Mutating a nanobody against ribonuclease VapC

An arginine sits on a helix of the target, ribonuclease VapC from a Chloroflexota bacterium, bringing a positive charge to an otherwise hydrophobic patch. Acidic residues lie nearby, on a loop and a second helix.

Target sequence: MNTYLLDTNIVSGIIRKELAPAQRLRAAIVAEDTVYLSAVVYYECKRGLLKRDANKQMDALEHVSEELAWGDVLRKDWEDAAQSWANRFNAGAPIEDADLLIAVQAKRLNAILVTDNEKDFDGLGISIENWRKAAE

Starting nanobody: EVQLVESGGGVVQPGGSLRLSCVASRIISSRSTRAWYRQTPGNQRDWLATIFRIFPPEYADSVKGRFTVSRDNAKNTVYLQMNSLRPEDTALYYCRDRKRGYWGQGTLVTVSS

The two are predicted to dock like this:
């Protein structure tokens, strides 16, 4: 049994009915894997859809969310993200806040972070998969 | 307490058909993802089919083309239509609710020549 946490681009792809990420989500559900929807990812998806008044995609987001486990942001996630931000800033390799929160959540949940921007998460000590790539 | 009840099992000849039902209690959403499994004595439960909230159904290779899963949301019921039954389909058949992880008690299907 695996545990996954989906990044914003992967959730957006599923909502837009992209074949590869939707197929991988169905496989994870059949395998009885746990798949998290981070509160951060939900927020990013929802605000973009609301900005565009994308009602059909907003409905799809809510239906997809019913298949997923909800991933709250804990105080520890904020603390860990703040530390990682400081480390990255001091190393001259800054990273966006949403990406840091998603990464520390994935680490805390022992989840594989599912993203198509694999390099953005290099060096953060988390397992990564890309559901837009063929499994080879 | 019992949250899922399977029914419709019985004895059929090879090549025959059966329709199993899985009625869920009201605490289980009528649109929830549900799955069918089967088990023979001394073995683990084998996955057969999943009916999703928003995706097309998925089937195990061993039953693809012979079994069809469907739902009636008004009755909070999921069905497994089993056609072209074979002796190796003899098993105890279970319904499972993904979100809550409930199992039914099972319904026995016997395919005998």
């Amino acid at each position: 049994m695996n545990t996954y946490l989906l990044d914003t681009n992967i959730v957006s792809g599923i909502i837009r009915k992209e074949l590869a990420p939707a197929q991988r989500l169905r496989a994870a559900i059949v395998a009885e894997d746990t798949v998290y929807l981070s509160a951060v990812v939900y927020y990013e998806c929802k605000r973009g859809l609301l900005k565009r008044d994308a009602n059909k995609q907003m409905d799809a987001l809510e239906h997809v969310s019913e298949e997923l486990a909800w991933g709250d942001v804990l105080r520890k996630d904020w603390e860990d993200a703040a530390q990682s931000w400081a480390n990255r800033f001091n190393a001259g390799a800054p990273i966006e806040d949403a990406d840091l929160l998603i990464a520390v959540q994935a680490k805390r949940l022992n989840a594989i972070l599912v993203t198509d921007n694999e390099k953005d998460f290099d060096g953060l000590g988390i397992s990564i998969e890309n559901w837009r790539k063929a499994a080879e | 307490e019992v949250q899922l009840v399977e029914s419709g099992g019985g004895v059929v000849q090879p090549g025959g058909s059966l329709r199993l039902s899985c009625v869920a209690s009201r605490i289980i959403s009528s649109r929830s993802t549900r799955a069918w499994y089967r088990q023979t004595p001394g073995n683990q439960r084998d996955w057969l089919a999943t009916i999703f909230r928003i995706f097309p159904p998925e089937y195990a290779d061993s039953v693809k083309g012979r079994f069809t899963v469907s739902r009636d949301n008004a009755k909070n019921t999921v069905y497994l239509q089993m056609n072209s039954l074979r002796p190796e389909d003899t098993a105890l058949y279970y319904c499972r609710d993904r979100k809550r992880g409930y199992w039914g008690q099972g319904t026995l299907v016997t395919v005998s020549s």

Numbering runs sequentially along each chain and follows no antibody scheme. All structures here, and all judgments of whether binding rises, falls or holds, are computed rather than measured.

The arginine is Arg26, and its hydrophobic neighbours on the target include Leu25, Ile29 and Val30. The target's loop carries Glu32 and Asp33, and its second helix carries His63, Glu66 and Glu67. Each candidate is made from the running best, initially the starting nanobody, and every mutation is in the binder.

K99Y replaces a CDR3 lysine that only grazes target Glu66. In this variant, the bond with the target is predicted to be about as strong as in the running best. Tyr99 finds no steady partner, and the lysine probably had little to lose. The mutation is not kept.

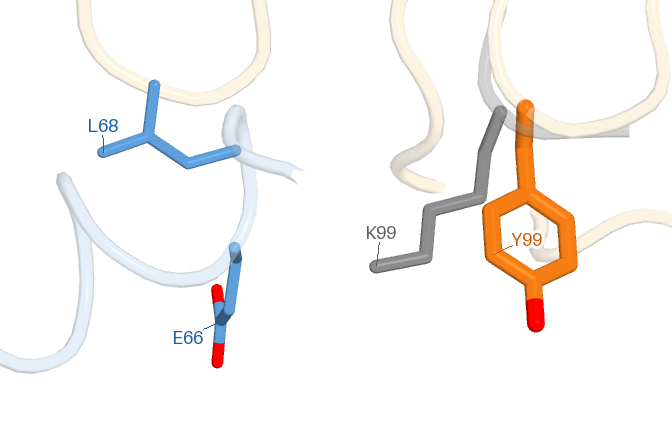
K99Y is shown with the old side chain in gray, the new one in orange, and target Glu66 and Leu68 in blue. The close-ups each come from a single predicted structure, whose polar contacts are dashed; the text follows the consensus of the predictions, so the two can differ.

T33N changes a CDR1 threonine that hydrogen-bonds to target Glu67. The model reports greatly impaired binding. It cannot place the nanobody reliably, so there are no new contacts to interpret. Asparagine can also donate hydrogen bonds, but its longer, flat-ended side chain may not fit here.

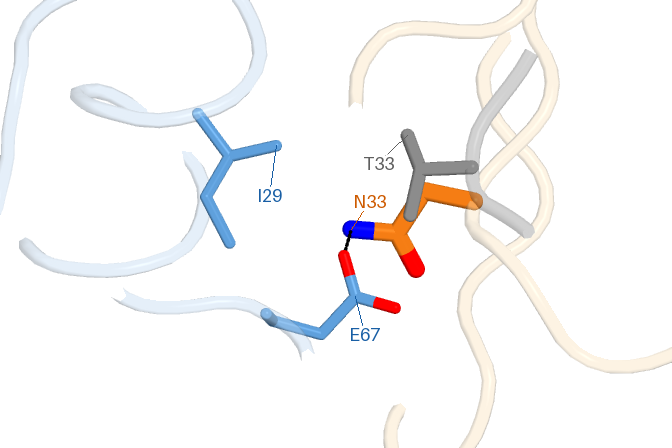
T33N is shown with target Ile29 and Glu67.

R31K alters a CDR1 arginine at the very edge of target His63. Compared with the running best, its predicted binding is better. Lys31 keeps the positive charge but has no lasting contact with the target, so the contacts do not explain the gain. R31K is carried forward.

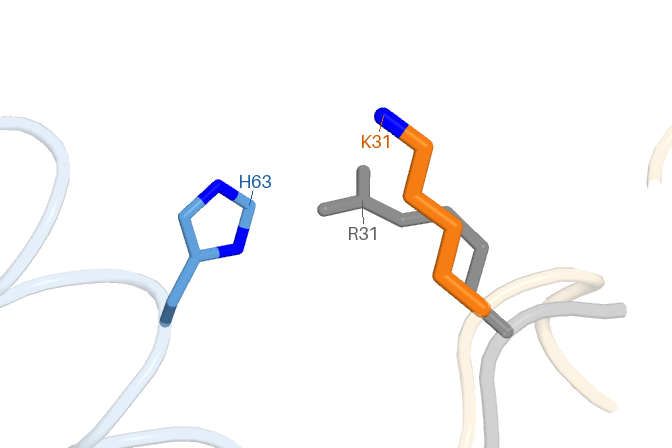
R31K is shown with target His63.

R34K makes the same exchange at a CDR1 position with no steady target contact. Following it, the modelled complex shows essentially unchanged binding. Lys34 also stays clear of the target, which may be why the swap matters so little. Arg34 remains.

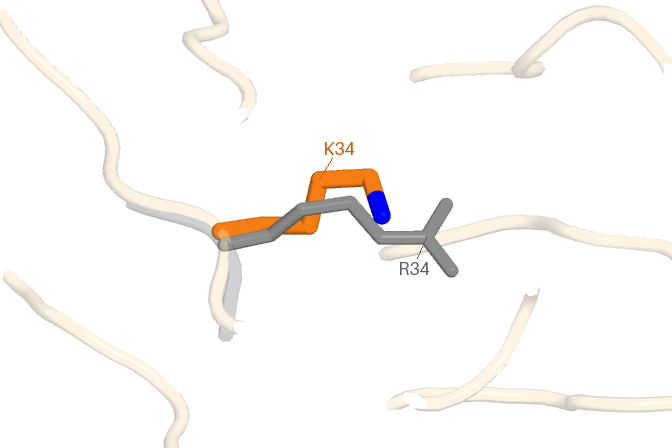
R34K is shown with no target residue near enough to draw.

F55G removes a CDR2 ring that rests against target Ile14, Leu25 and Arg26. When it is applied, binding is expected to weaken. Gly55 merely brushes Arg26, although the backbone of binder Pro56 gains a hydrogen bond to that residue. This apparently does not repay the lost hydrophobic packing.

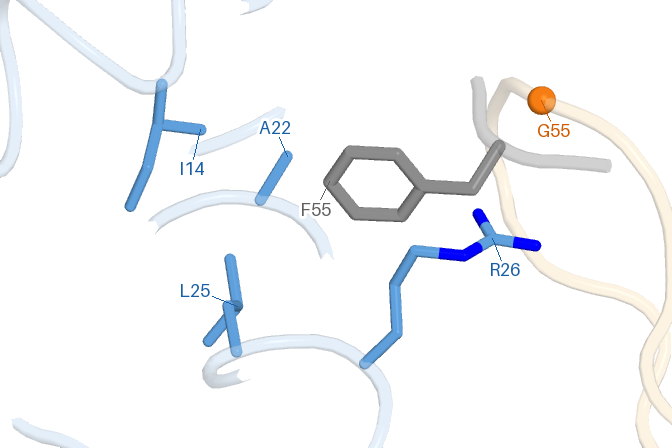
F55G is shown with target Ile14, Ala22, Leu25 and Arg26.

R98Y replaces a CDR3 arginine that lies against target Ile29 and hydrogen-bonds to the backbone of Asp33. In this variant, the predicted bond with the target is stronger than in the running best. Tyr98 keeps both interactions and also packs against target Glu32. Elsewhere, binder Phe52 reaches target Val30, and binder Arg53 gains a hydrogen bond to target His63. A rigid ring with a polar tip may cover this partly hydrophobic surface better than a flexible chain. R98Y joins R31K in the running best.

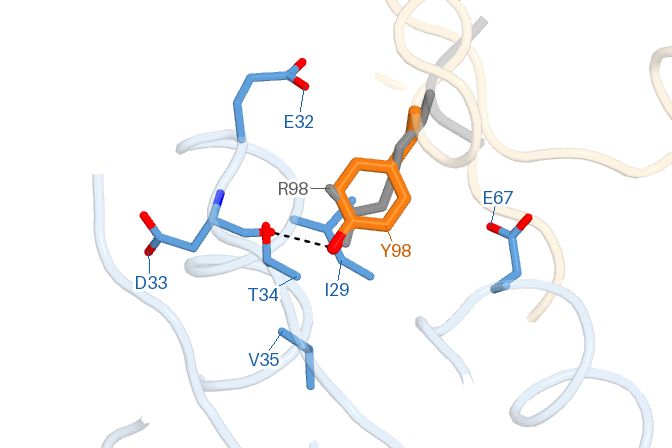
R98Y is shown with target residues including Ile29, Glu32 and Asp33.

Y98W enlarges the ring now touching target Ile29, Glu32 and Asp33. The model indicates impaired binding. Trp98 retains those contacts, adds a hydrogen bond to the Ile29 backbone and reaches target Glu67, while binder Lys99 loses its packing against target Glu66. Extra contacts need not mean a better fit, and the bulkier ring may disturb its neighbour. Tyr98 stays.

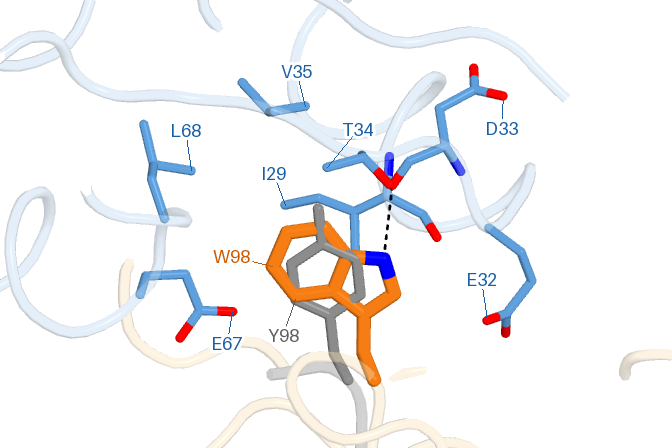
Y98W is shown with target residues including Ile29, Glu32, Asp33 and Glu67.

F52W enlarges a CDR2 ring seated on target Arg26, Ile29 and Val30. Against the running best, its computed binding is far worse. Trp52 touches the same residues, but the binder's framework suffers: Tyr37 loses its hydrogen bond to target Glu32, and Trp47 leaves Val30. Binder Arg53 also loses its hydrogen bond to target His63. The added bulk may push the surrounding interface out of position.

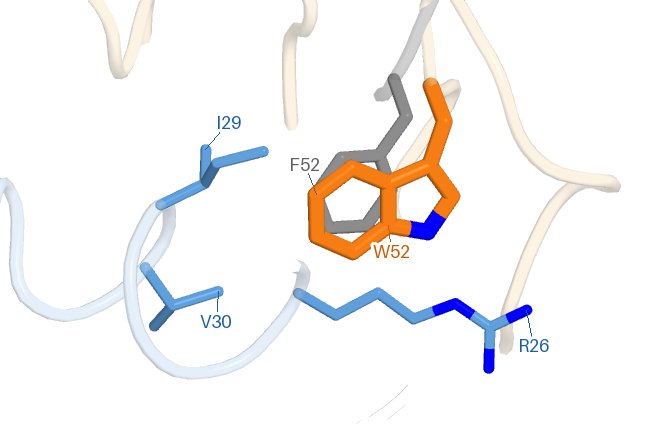
F52W is shown with target Arg26, Ile29 and Val30.

S32K puts a long, positive side chain in place of a CDR1 serine that scarcely meets target Glu67. Afterwards, the complex shows severely impaired predicted binding. No trustworthy arrangement emerges. Although an acidic partner is nearby, the loop may lack room for lysine.

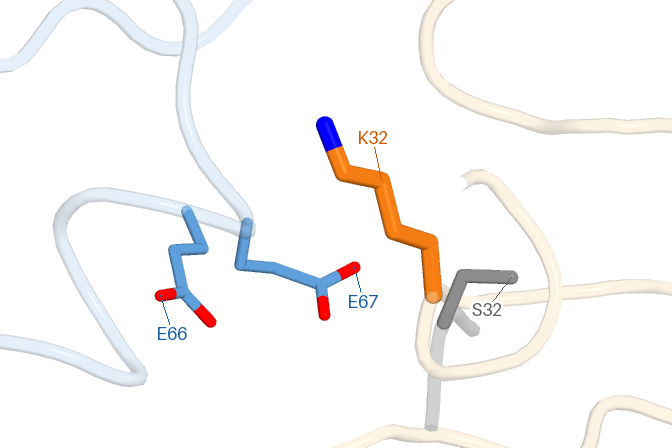
S32K is shown with target Glu66 and Glu67.

T33S removes a methyl group from Thr33, which now holds target Glu67 through backbone and side-chain hydrogen bonds. With this mutation, binding is expected to weaken sharply, and the nanobody's placement becomes uncertain. Since serine keeps the hydroxyl, threonine's branched shape may be what positions that group or steadies the loop.

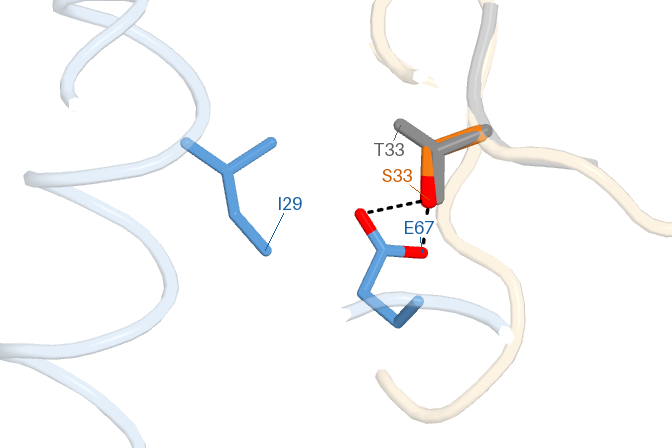
T33S is shown with target Ile29 and Glu67.

F52L trades the ring on target Arg26, Ile29 and Val30 for a smaller aliphatic group. Here the modelled bond with the target is far weaker than in the running best. Leu52 keeps Arg26 and Ile29 but misses Val30, which binder Thr50 and Glu58 touch instead. Hydrophobicity alone seems insufficient without phenylalanine's shape.

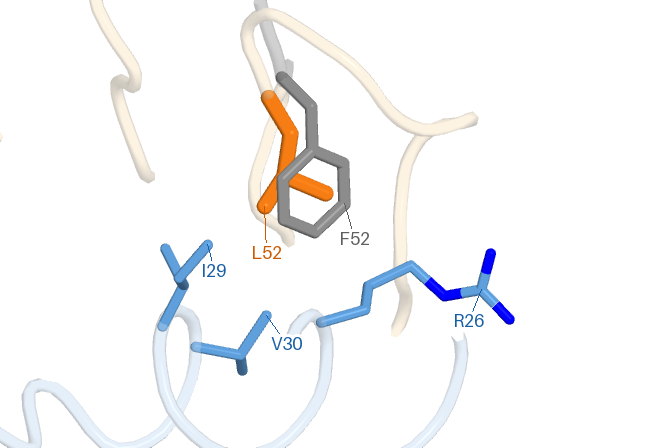
F52L is shown with target Arg26, Ile29 and Val30.

F52Y adds a hydroxyl to the same ring on the same patch. The model gives greatly impaired binding. Tyr52 still meets target Arg26 and Ile29 but loses Val30, a small change that hardly explains so large a drop. The site may have no good place for the polar tip.

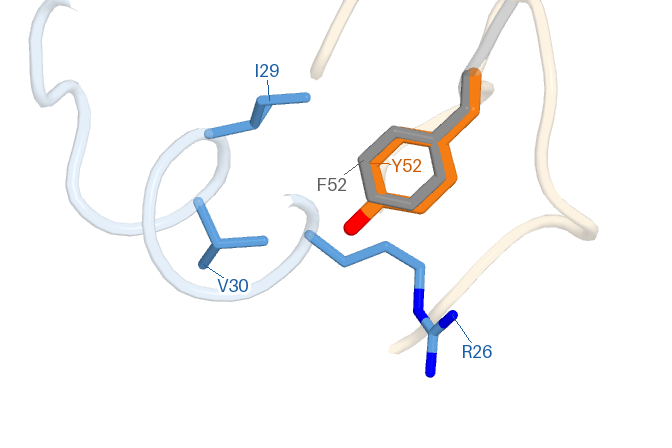
F52Y is shown with target Arg26, Ile29 and Val30.

T33K places a positive charge where threonine hydrogen-bonds to target Glu67. Set against the running best, its predicted binding is far worse. A salt bridge is chemically plausible, but no dependable complex is obtained. As with asparagine and serine, the likely problem is the loss of threonine's particular geometry.

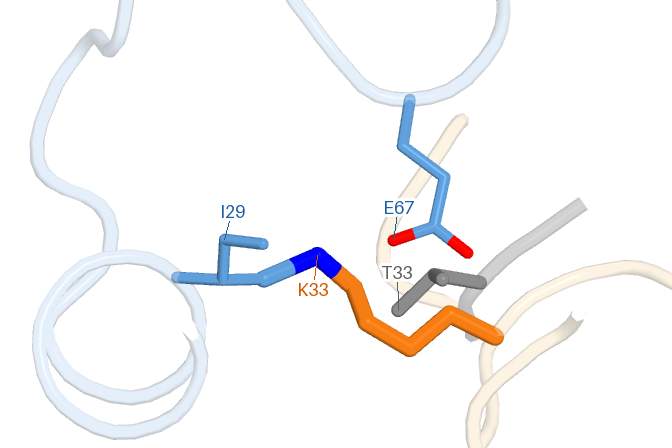
T33K is shown with target Ile29 and Glu67.

E58A truncates a CDR2 glutamate that lies against target Arg26 and forms a salt bridge with it. Following this mutation, the modelled complex shows improved binding. Ala58 only skims target Arg26 and Val30, but the backbones of binder Pro56 and Pro57 now hydrogen-bond to Arg26. Binder Tyr37 also gains packing against target Glu32, while binder Arg53 loses its hydrogen bond to target His63. Removing the glutamate may let Arg26 settle against backbone carbonyls, which are less mobile partners. E58A is carried forward.

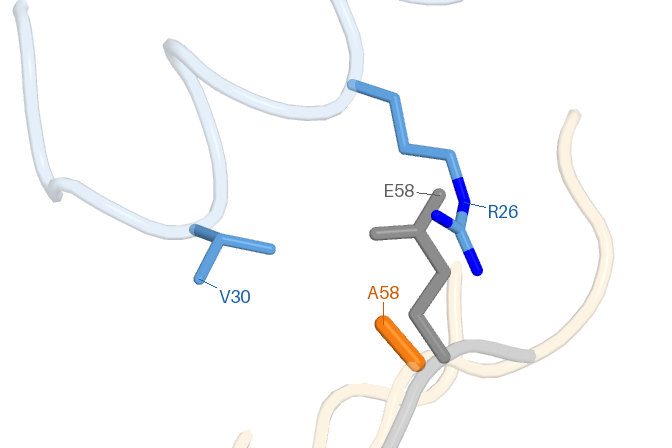
E58A is shown with target Arg26 and Val30.

F55D puts an acid in place of the ring that now covers target Ala22, Leu25 and Arg26. When it is applied, binding is expected to weaken greatly. Asp55 forms a salt bridge with Arg26, but the contacts with Ala22 and Leu25 vanish, as do the hydrogen bonds from binder Pro56 and Pro57. Like glycine, aspartate gives up hydrophobic packing, and it may also draw Arg26 away from the binder's backbone.

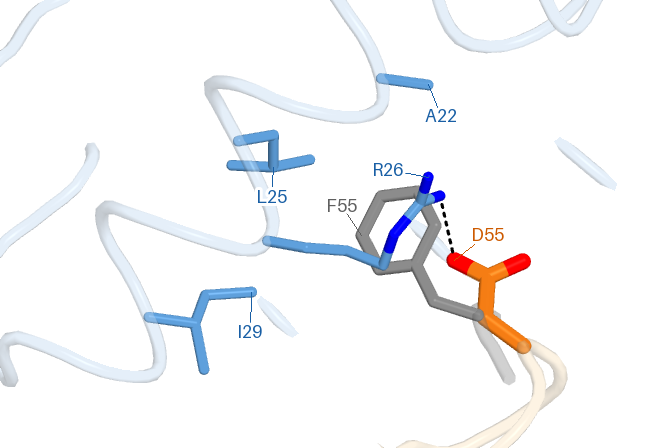
F55D is shown with target Ala22, Leu25, Arg26 and Ile29.

I54S shrinks a CDR2 isoleucine that leans on target His63. In this variant, the predicted bond with the target is weaker than in the running best. Ser54 hardly reaches His63, and binder Arg53 loses its packing against target Glu67. A small polar group probably covers the histidine poorly.

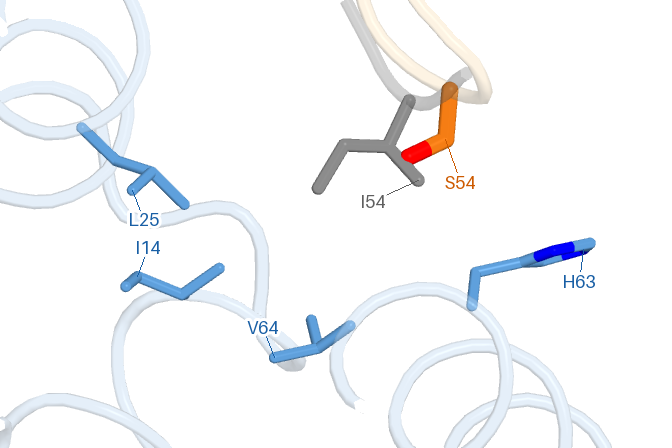
I54S is shown with target Ile14, Leu25, His63 and Val64.

R96Y replaces a CDR3 arginine that packs against target Glu32 and pairs with its charge. The model returns severely impaired binding. Tyr96 still touches Glu32 and hydrogen-bonds to it, but the salt bridge is gone, and binder Tyr37, Arg53 and Lys99 each lose some packing. A neutral hydroxyl seems a poor substitute for the positive charge.

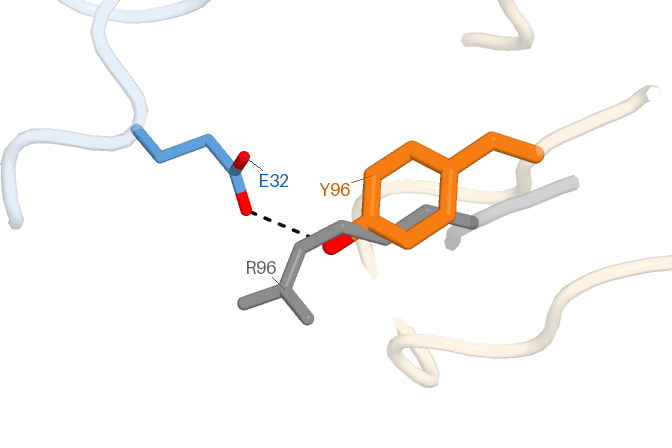
R96Y is shown with target Glu32.

F52W is tried again, now alongside Ala58, with the original ring still on target Arg26, Ile29 and Val30. Compared with the running best, its computed binding is far worse. This time the model cannot settle on a reliable complex, consistent with tryptophan being too bulky in either background.

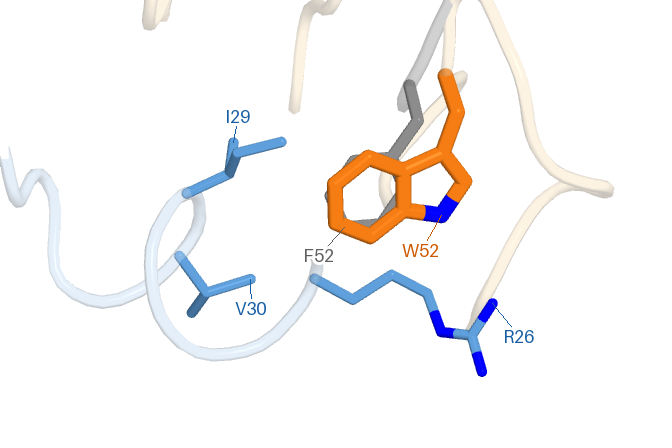
F52W is shown with target Arg26, Ile29 and Val30.

The best design overall is R31K/R98Y/E58A. It is predicted to bind far better than the starting nanobody, and its interface is modelled with confidence.

Final sequence: EVQLVESGGGVVQPGGSLRLSCVASRIISSKSTRAWYRQTPGNQRDWLATIFRIFPPAYADSVKGRFTVSRDNAKNTVYLQMNSLRPEDTALYYCRDYKRGYWGQGTLVTVSS

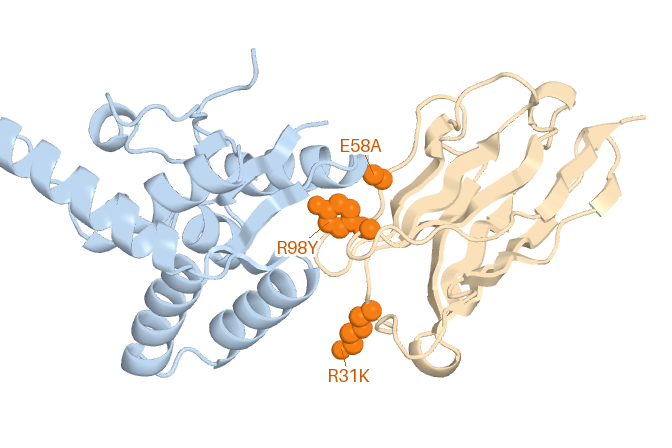
The final complex is shown with the target in pale blue, the binder in pale orange and the mutated side chains as orange spheres.

The predictions favor a binder that covers the target's Ala22 to Val30 helix with well-fitted aromatic rings. On the binder, that means phenylalanine at 52, where larger, smaller and more polar replacements all fare badly, phenylalanine at 55, and tyrosine at 98 in preference to arginine or tryptophan. Framework Trp47 adds cover over target Val30, and binder Ile54 supplies hydrophobic bulk against target His63.

At the acidic parts of the site, the predictions favor binder Thr33 for hydrogen bonding to target Glu67, and a positive Arg96, supported by framework Tyr37, opposite target Glu32. Binder Arg53 and Lys99 meet target Glu66 and Glu67 in the final model, though the former is never mutated and the latter tolerates tyrosine in the starting design. Lysine is preferred at binder position 31 for no evident structural reason.

The predictions do not favor pairing every charge. Target Arg26 appears better served by rings and backbone carbonyls, with a small residue at binder position 58, than by acids at 55 or 58. Lysine at binder position 32 or 33 is likewise best avoided, despite the nearby target Glu67.